# Tuning a minibinder against a plant glutathione S-transferase

Our target was a glutathione S-transferase from a flowering plant, a member of the enzyme family that attaches glutathione to reactive compounds. The site was a mostly helical surface, largely nonpolar, with an adjoining loop and some charged side chains.

Target sequence: MADEIKLLRLWASPFCQRVELALKLKGLQYQLIDEDIWNKSELLLQSNPVHKKVPVLFHNGNAIAESFVIMEYIDETWKHTPLLPKHPHGRANARFWANFVDEKVTIRCECFLLV

Starting binder, 91 residues: PSDIEEVLEVLEEIQPDGILYELALLIAAGSFFAASMDEVEDEEEIEALDRIMTVILKNLKKLKEKYGSEVLEELYEEFEELYEEFERKYQ

Here is the predicted structure of the unmutated complex.
Amino acid sequence: MADEIKLLRLWASPFCQRVELALKLKGLQYQLIDEDIWNKSELLLQSNPVHKKVPVLFHNGNAIAESFVIMEYIDETWKHTPLLPKHPHGRANARFWANFVDEKVTIRCECFLLV
Amino acid sequence: PSDIEEVLEVLEEIQPDGILYELALLIAAGSFFAASMDEVEDEEEIEALDRIMTVILKNLKKLKEKYGSEVLEELYEEFEELYEEFERKYQ
Repeated sequence: MADEIKLLRLWASPFCQRVELALKLKGLQYQLIDEDIWNKSELLLQSNPVHKKVPVLFHNGNAIAESFVIMEYIDETWKHTPLLPKHPHGRANARFWANFVDEKVTIRCECFLLV
Repeated sequence: PSDIEEVLEVLEEIQPDGILYELALLIAAGSFFAASMDEVEDEEEIEALDRIMTVILKNLKKLKEKYGSEVLEELYEEFEELYEEFERKYQ
């Protein structure tokens, strides 16, 4: 059975761009659903009611939010061509620096775009 | 240190293990570069921005050669075009 993959995203968001890159590197086919930051859709509000932000990945109808959560889900679900560290220390270190980058770098850009 | 110098330090000292985390860093730094290039005021910050993109392009080149991916080639070209725009602005 083929997997159904949809990504609710904003084209300019680095959070969304990292998820798209993960899907492309895994060679997965997916549908893009564009979100309007000025008029949040019912789909967004239902699928990510806590943060009400993109990206949201739909895999066979199941919604998954938060870009790094989505990226880890993708790598764990489709195991060919591993894109993340295997051993626990490497994974912990990578997560630490990913969070640091988001706090110090990424958020400076997203506040401008995603109000 | 300024925000620009902090981003440069992250790029120079931190090489996350795993391609997705490294790409997330490089994309974030590229977005930061794009947002900053219109706001920078002094020569020291302009030089730091130049080094940021140089590091981004160097690391992204290594990744695209290692993985041989058209996706990474396209990303590299996008950042290269942004760097050319920066160079034209500040020479």

Every structure here was computed, and every verdict on binding came from scoring those models, so nothing was measured.

At the start, the binder's second helix lay across the site, flanked by its first and fourth helices. Each design applied changes to the running best and was compared with it.

## The central helix and its flanks

We began with E6D/L20E/S31P. Binder E6 had formed a salt bridge with target R108, L20 had nestled among target A22, M71, L83 and L84, and S31 had met target C109. The design scored far below the start, and no reliable binding arrangement emerged. Burying a charge and putting proline in a helix are both plausible culprits.

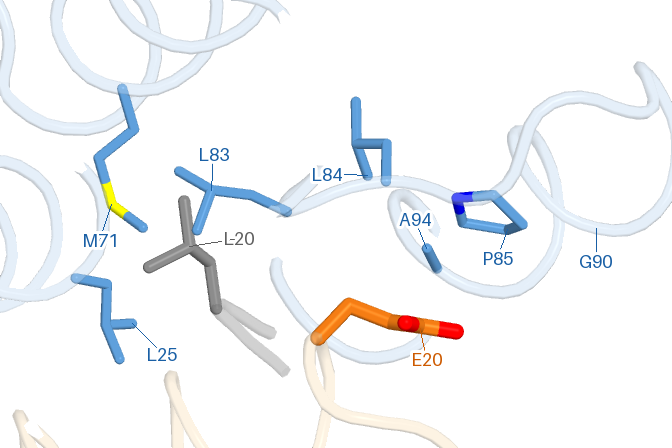
L20E near target M71, L83 and L84, with the old side chain gray, the new one orange and target residues blue. Throughout, dashed lines are the polar contacts of just the one model drawn; the discussion ignores those that don't recur across predictions.

Next came L25I/A28H/V71W. Binder L25 had rested on target V101, A28 on V105 and T106, and V71 on L21 and K24. The predicted effect was negative. The binder could not be placed with confidence, perhaps because rings crowded spaces that had held small side chains.

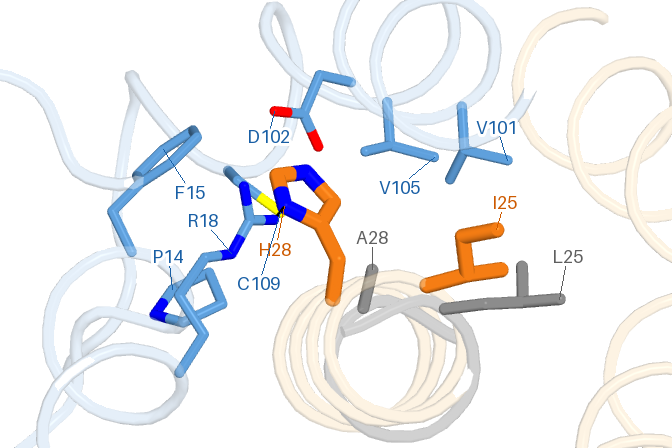
A28H and L25I near target P14, V101 and V105.

In A35M/V71A, binder A35 had lacked a lasting partner, while V71 had touched target L21 and K24. This design scored far above the start and became the running best. M35 reached target C109 and F112, A71 kept only K24, and binder S31 let go of C109. Methionine's long, flexible chain probably claimed unused nonpolar surface, although the trim at 71 may also have contributed.

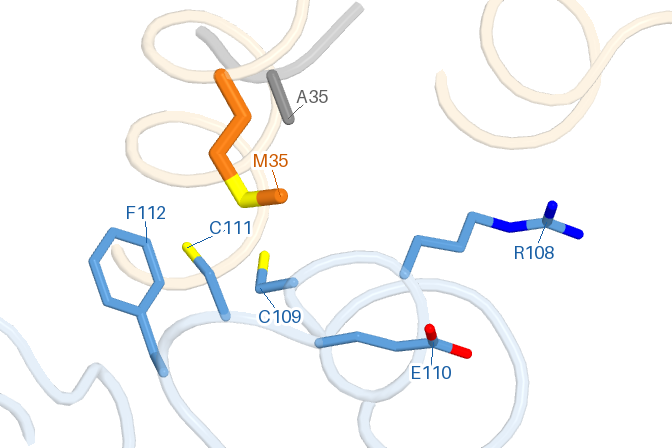
A35M near target C109 and F112.

F32Y/A71F altered the binder residues lying against target R108 and K24, respectively. It was predicted to be severely damaging. Without a trustworthy model of the complex, we could not tell whether the added hydroxyl or the added ring was responsible.

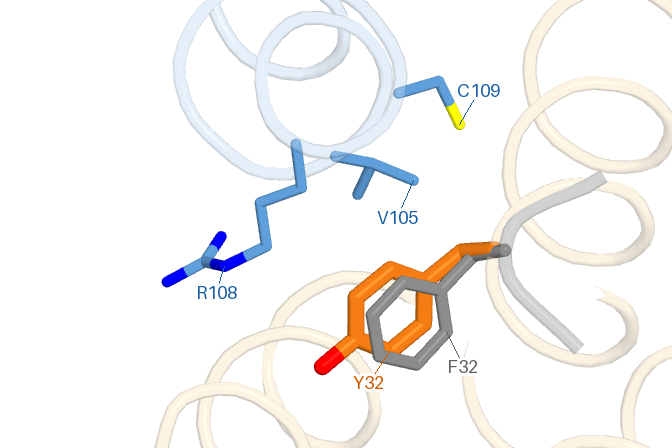
F32Y near target V105, R108 and C109.

With A28L/Y67W, binder A28 had sat against target V105 and T106, and Y67 had had no regular partner. The design scored below the running best. L28 spread across target P14, F15, V101, D102 and V105, and W67 found T81 and L83. Binder E6, however, swapped its salt bridge from target R108 to K104, suggesting that the extra bulk nudged the binder out of place.

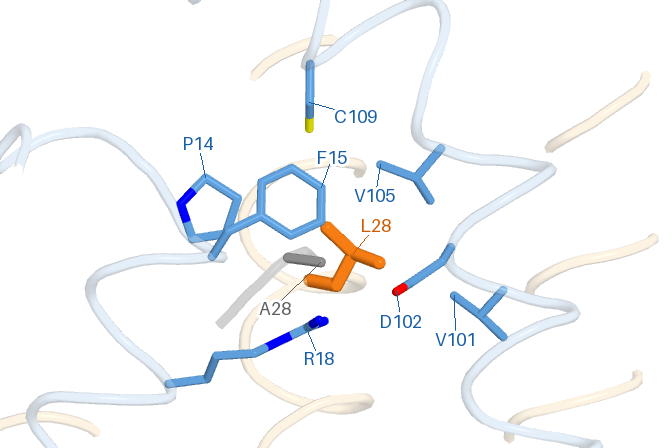
A28L near target P14, F15, V101, D102 and V105.

## The rim around target L21 and L83

V7L/I19M/L75N involved binder residues that had touched target V105, touched L83 and grazed L21, in that order. The predicted effect was strongly negative. All kept their partners, and M19 made a backbone hydrogen bond to L83, but binder V10 lost target V105 and I14 lost F100. A longer side chain at 7 may have pushed the first helix outward.

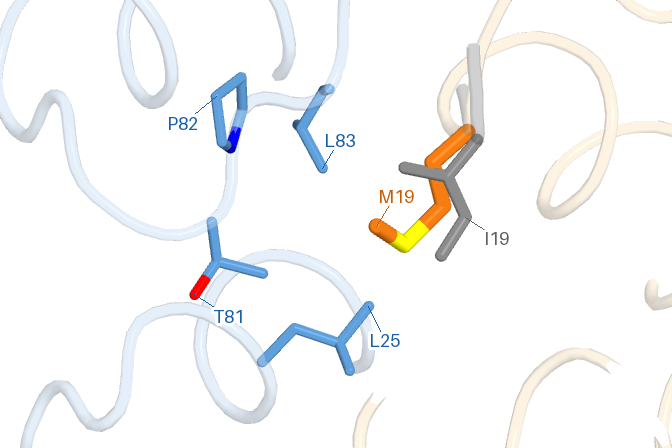
I19M near target P82 and L83.

Before E74M/L75R, binder E74 had only brushed target K24, and L75 had brushed L21. The pair was predicted to be tolerated, scoring about level, and the running best stayed. R75 hydrogen-bonded to target Q17, while M74 found no consistent partner. An exposed hydrogen bond competes with water, which may explain why it bought nothing.

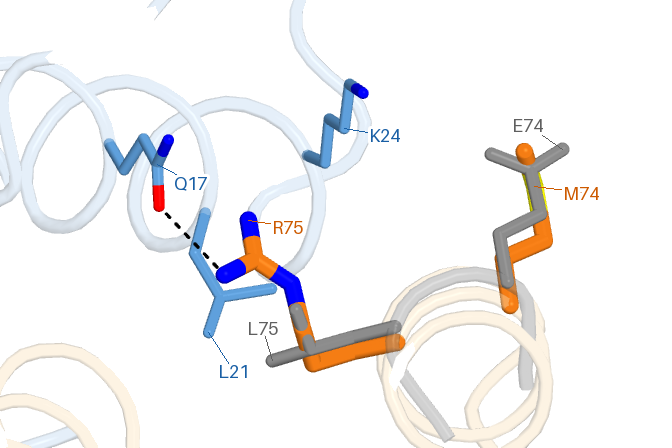
L75R and E74M near target Q17, L21 and K24.

L72A stood alone, at a binder leucine that had leaned on target L21 and L25. It scored far below the running best. Alanine reached neither residue, and binder E6 also lost some contact with target R108. The leucine probably anchored the fourth helix by covering that nonpolar pair.

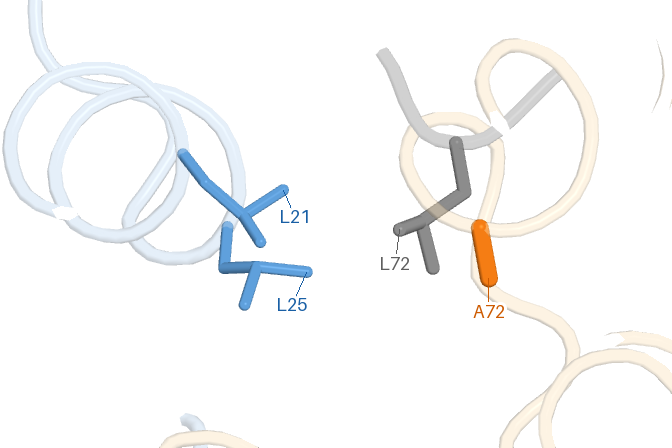
L72A near target L21 and L25.

Then came Y21M/L25M/A71L. Binder Y21 had lain against target W97 and V101, L25 against V101, and A71 against K24. The combination was predicted to be highly damaging. M21 turned toward target F68 and A98, M25 kept V101, and L71 touched L21, K24 and L25. Binder L20 lost its backbone hydrogen bond to target L83, so the new packing may have unseated the second helix.

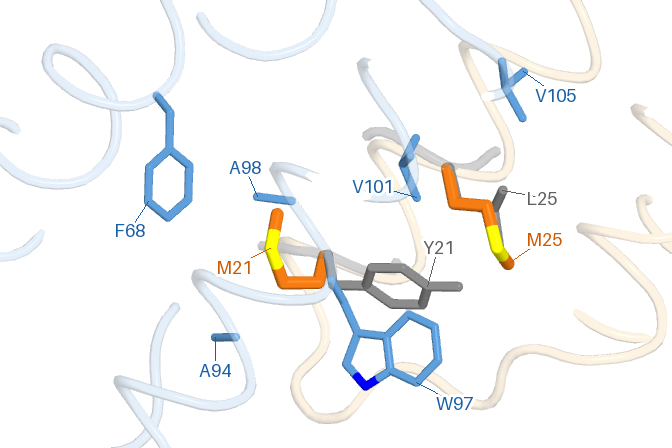
Y21M and L25M near target F68, W97, A98 and V101.

## The face of the second helix

In A24V/A28W/S69I, binder A24 had touched target F68, A28 had touched V105 and T106, and S69 had skimmed L25. The score fell far below the running best, and the prediction settled on no dependable placement. Enlarging alanines a turn apart plausibly kept the helix from lying flat.

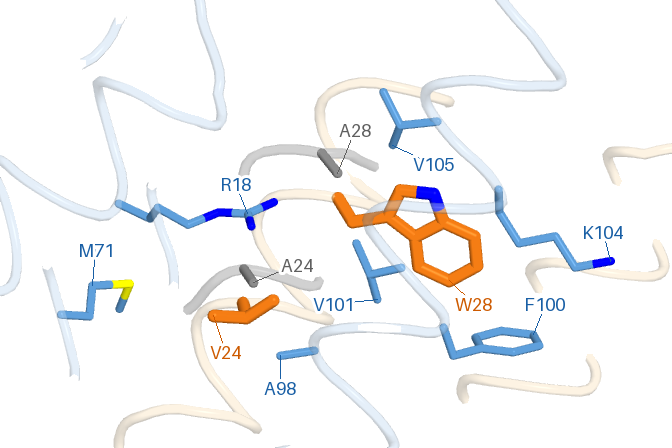
A28W and A24V near target R18, M71, V101 and V105.

D3W/L20W/A29T followed. Binder D3 had formed a salt bridge with target R108, L20 had sat among F68, M71, L83 and L84, and A29 had grazed V105. The predicted effect was negative. W20 added target E72 and A94, and T29 pressed on V105, but W3 could only lie against R108. The lost charge pair, or crowding at 20, may have outweighed the wider contact.

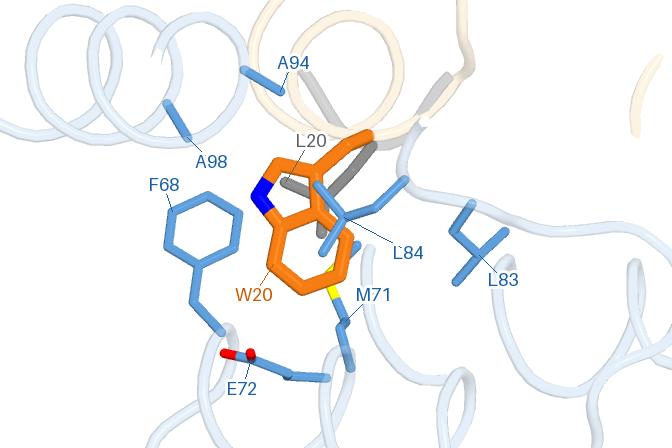
L20W near target F68, M71, E72, L83, L84 and A94.

For I14Y/I19F, binder I14 had contacted target W97 and F100, and I19 had contacted L83. This design scored below the running best. Y14 held only W97, F19 added target L25, and binder E6 lost its salt bridge to target R108. The rings may have shifted the neighboring first helix.

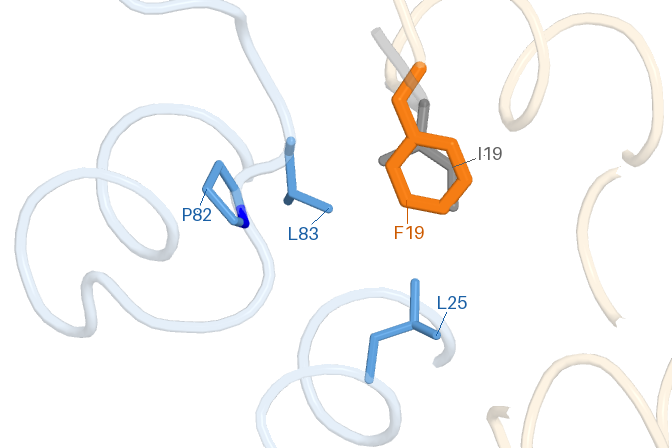
I19F near target L25, P82 and L83.

I27Y/Y67S paired a binder isoleucine tucked among target P14, Q17, R18 and L21 with a tyrosine that had no stable target contact. It was predicted to be very damaging. Y27 retained only Q17, and S67 stayed unengaged. A long, flat ring probably fitted this hollow less well than a compact, branched chain.

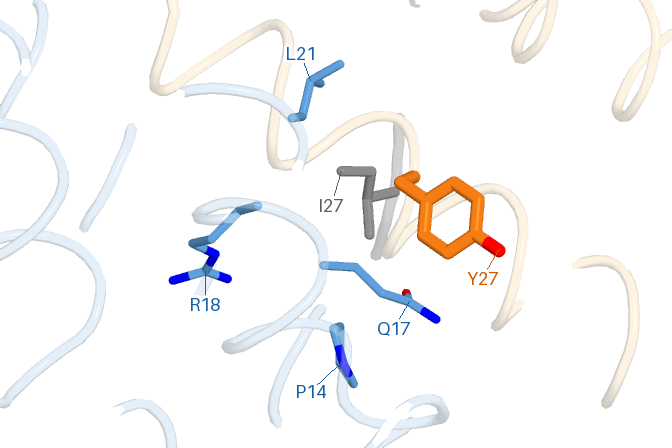
I27Y near target P14, Q17, R18 and L21.

Y21L/I27Y changed that same isoleucine along with the binder tyrosine resting on target W97 and V101. The predicted effect was strongly negative. Binder L21 traded target V101 for A98, and Y27 held just target Q17 and L21. Suspicion of I27Y grew, though it was never tried alone.

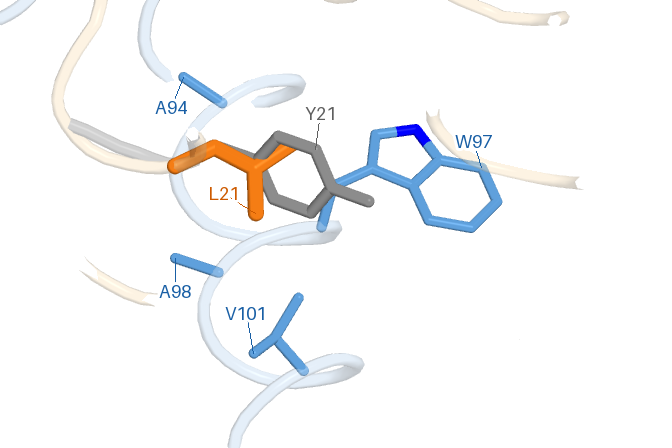
Y21L near target W97, A98 and V101.

In L25Y/A28Y, binder L25 had met target V101, and A28 had met V105 and T106. The design scored far below the running best. Y25 kept V101 and Y28 hydrogen-bonded to target R108, yet binder V10 and I14 lost target V105 and F100. The rings likely propped the binder away from its earlier seat.

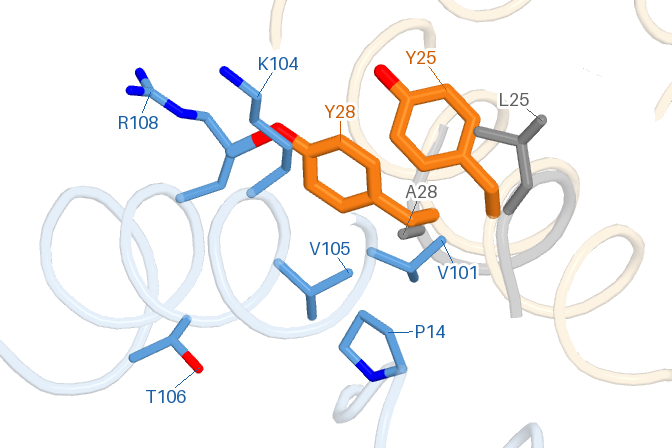
A28Y and L25Y near target V101, V105, T106 and R108.

D17L/A28Q combined a binder aspartate that had skimmed target P85 and A94 with the alanine facing V105 and T106. It was predicted to be severely damaging. L17 settled on A94, and Q28 reached target P14, F15, R18, D102 and V105, hydrogen-bonding to D102. Binder E6 again switched from target R108 to K104, hinting that size at 28 mattered more than polarity.

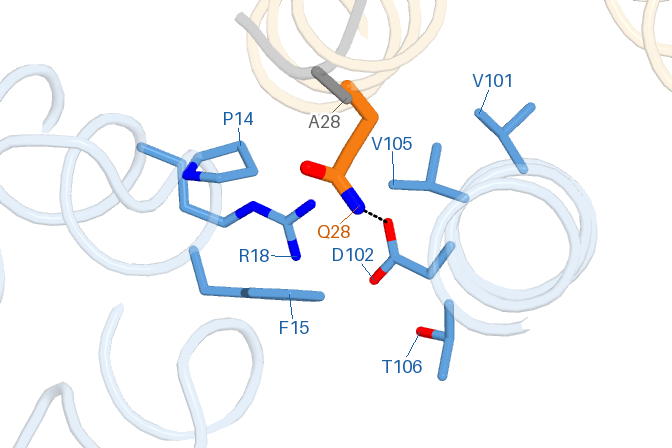
A28Q near target P14, F15, R18, D102 and V105.

## The binder's loop and nearby helices

G18H changed only a glycine in the binder's loop, which had made glancing contact with target L83 and P85. It scored above the running best and took its place. H18 lay along target P82, L83, L84 and P85 and hydrogen-bonded to the L83 backbone, although binder I14 left target W97 and F100. Histidine probably filled open space with a ring able to both pack and hydrogen-bond.

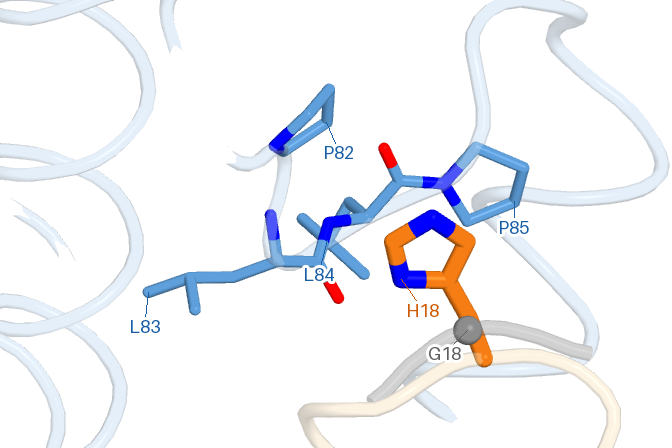
G18H near target P82, L83, L84 and P85.

A28L then returned by itself, replacing the binder alanine against target V105 and T106. Its predicted effect was strongly negative. Leucine reached target P14, F15, V101, D102 and V105, but the binder shifted, and both D3 and E6 lost their salt bridges to target R108. This isolated change supported the idea that bulk at 28 acted as a wedge.

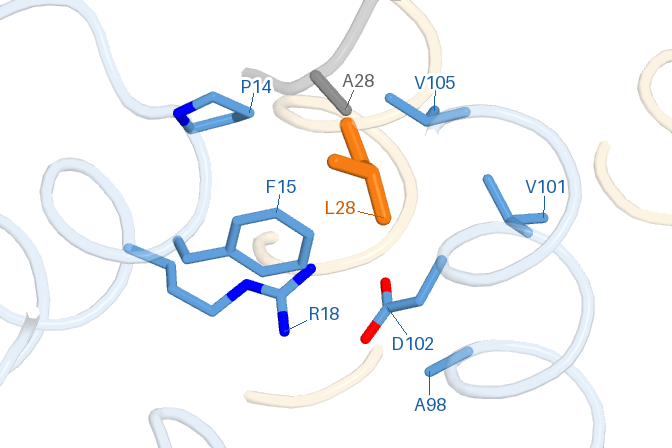
A28L near target P14, F15, V101, D102 and V105.

L11V/I14M/Y67L changed binder residues that by then had no persistent contact with the target. It was predicted to be advantageous and became the running best. V11 and M14 stayed unengaged, and L67 only grazed target L25. Elsewhere, binder H18 gained a hydrogen bond to target N93, and L23 reached target L25. The changed residues' own contacts did not explain the gain.

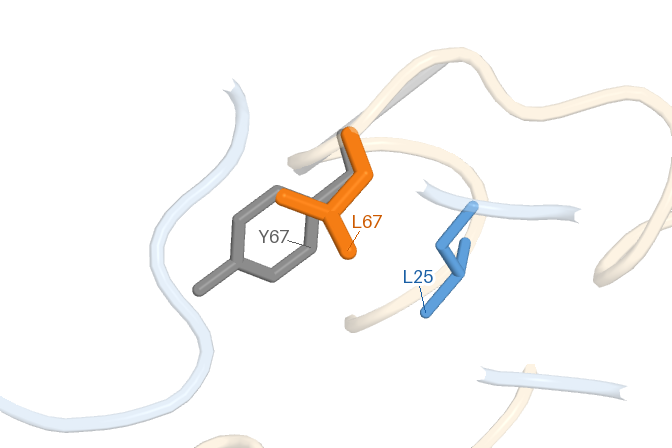
Y67L near target L25.

## What the target wants

That last design was the best overall. It carried L11V/I14M/G18H/A35M/Y67L/V71A and scored far above the start, with a confidently predicted interface.

Final binder: PSDIEEVLEVVEEMQPDHILYELALLIAAGSFFAMSMDEVEDEEEIEALDRIMTVILKNLKKLKEKLGSEALEELYEEFEELYEEFERKYQ

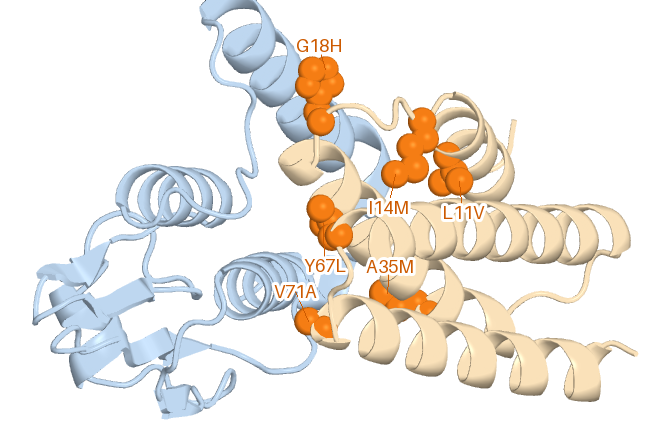
The final complex, with the target pale blue, the binder pale orange and side chains that differ from the start as orange spheres.

The predictions favored a close-fitting, nonpolar second helix. On the binder, that meant L20 among target F68, M71, L83 and L84 with its backbone hydrogen bond, aromatic Y21 against W97 and V101, L25 on V101, and branched I27 beside P14, Q17, R18 and L21. Small residues appeared to suit binder positions 24, 71 and especially 28, where every larger replacement belonged to a lower-scoring design.

At the edges, the models favored acidic binder D3 and E6 near target R108, and a full-length leucine at 72 over target L21 and L25. They rewarded histidine at 18, which ended up beside target N93 and A94, and methionine at 35 against C109 and F112, the latter tested only together with V71A.

The predictions argued most clearly against enlarging binder position 28 or trimming 72, and more tentatively against tyrosine at 27, a charge at 20 or proline within the second helix. Added contacts tended to help when they filled vacant surface and left the binder seated where it was.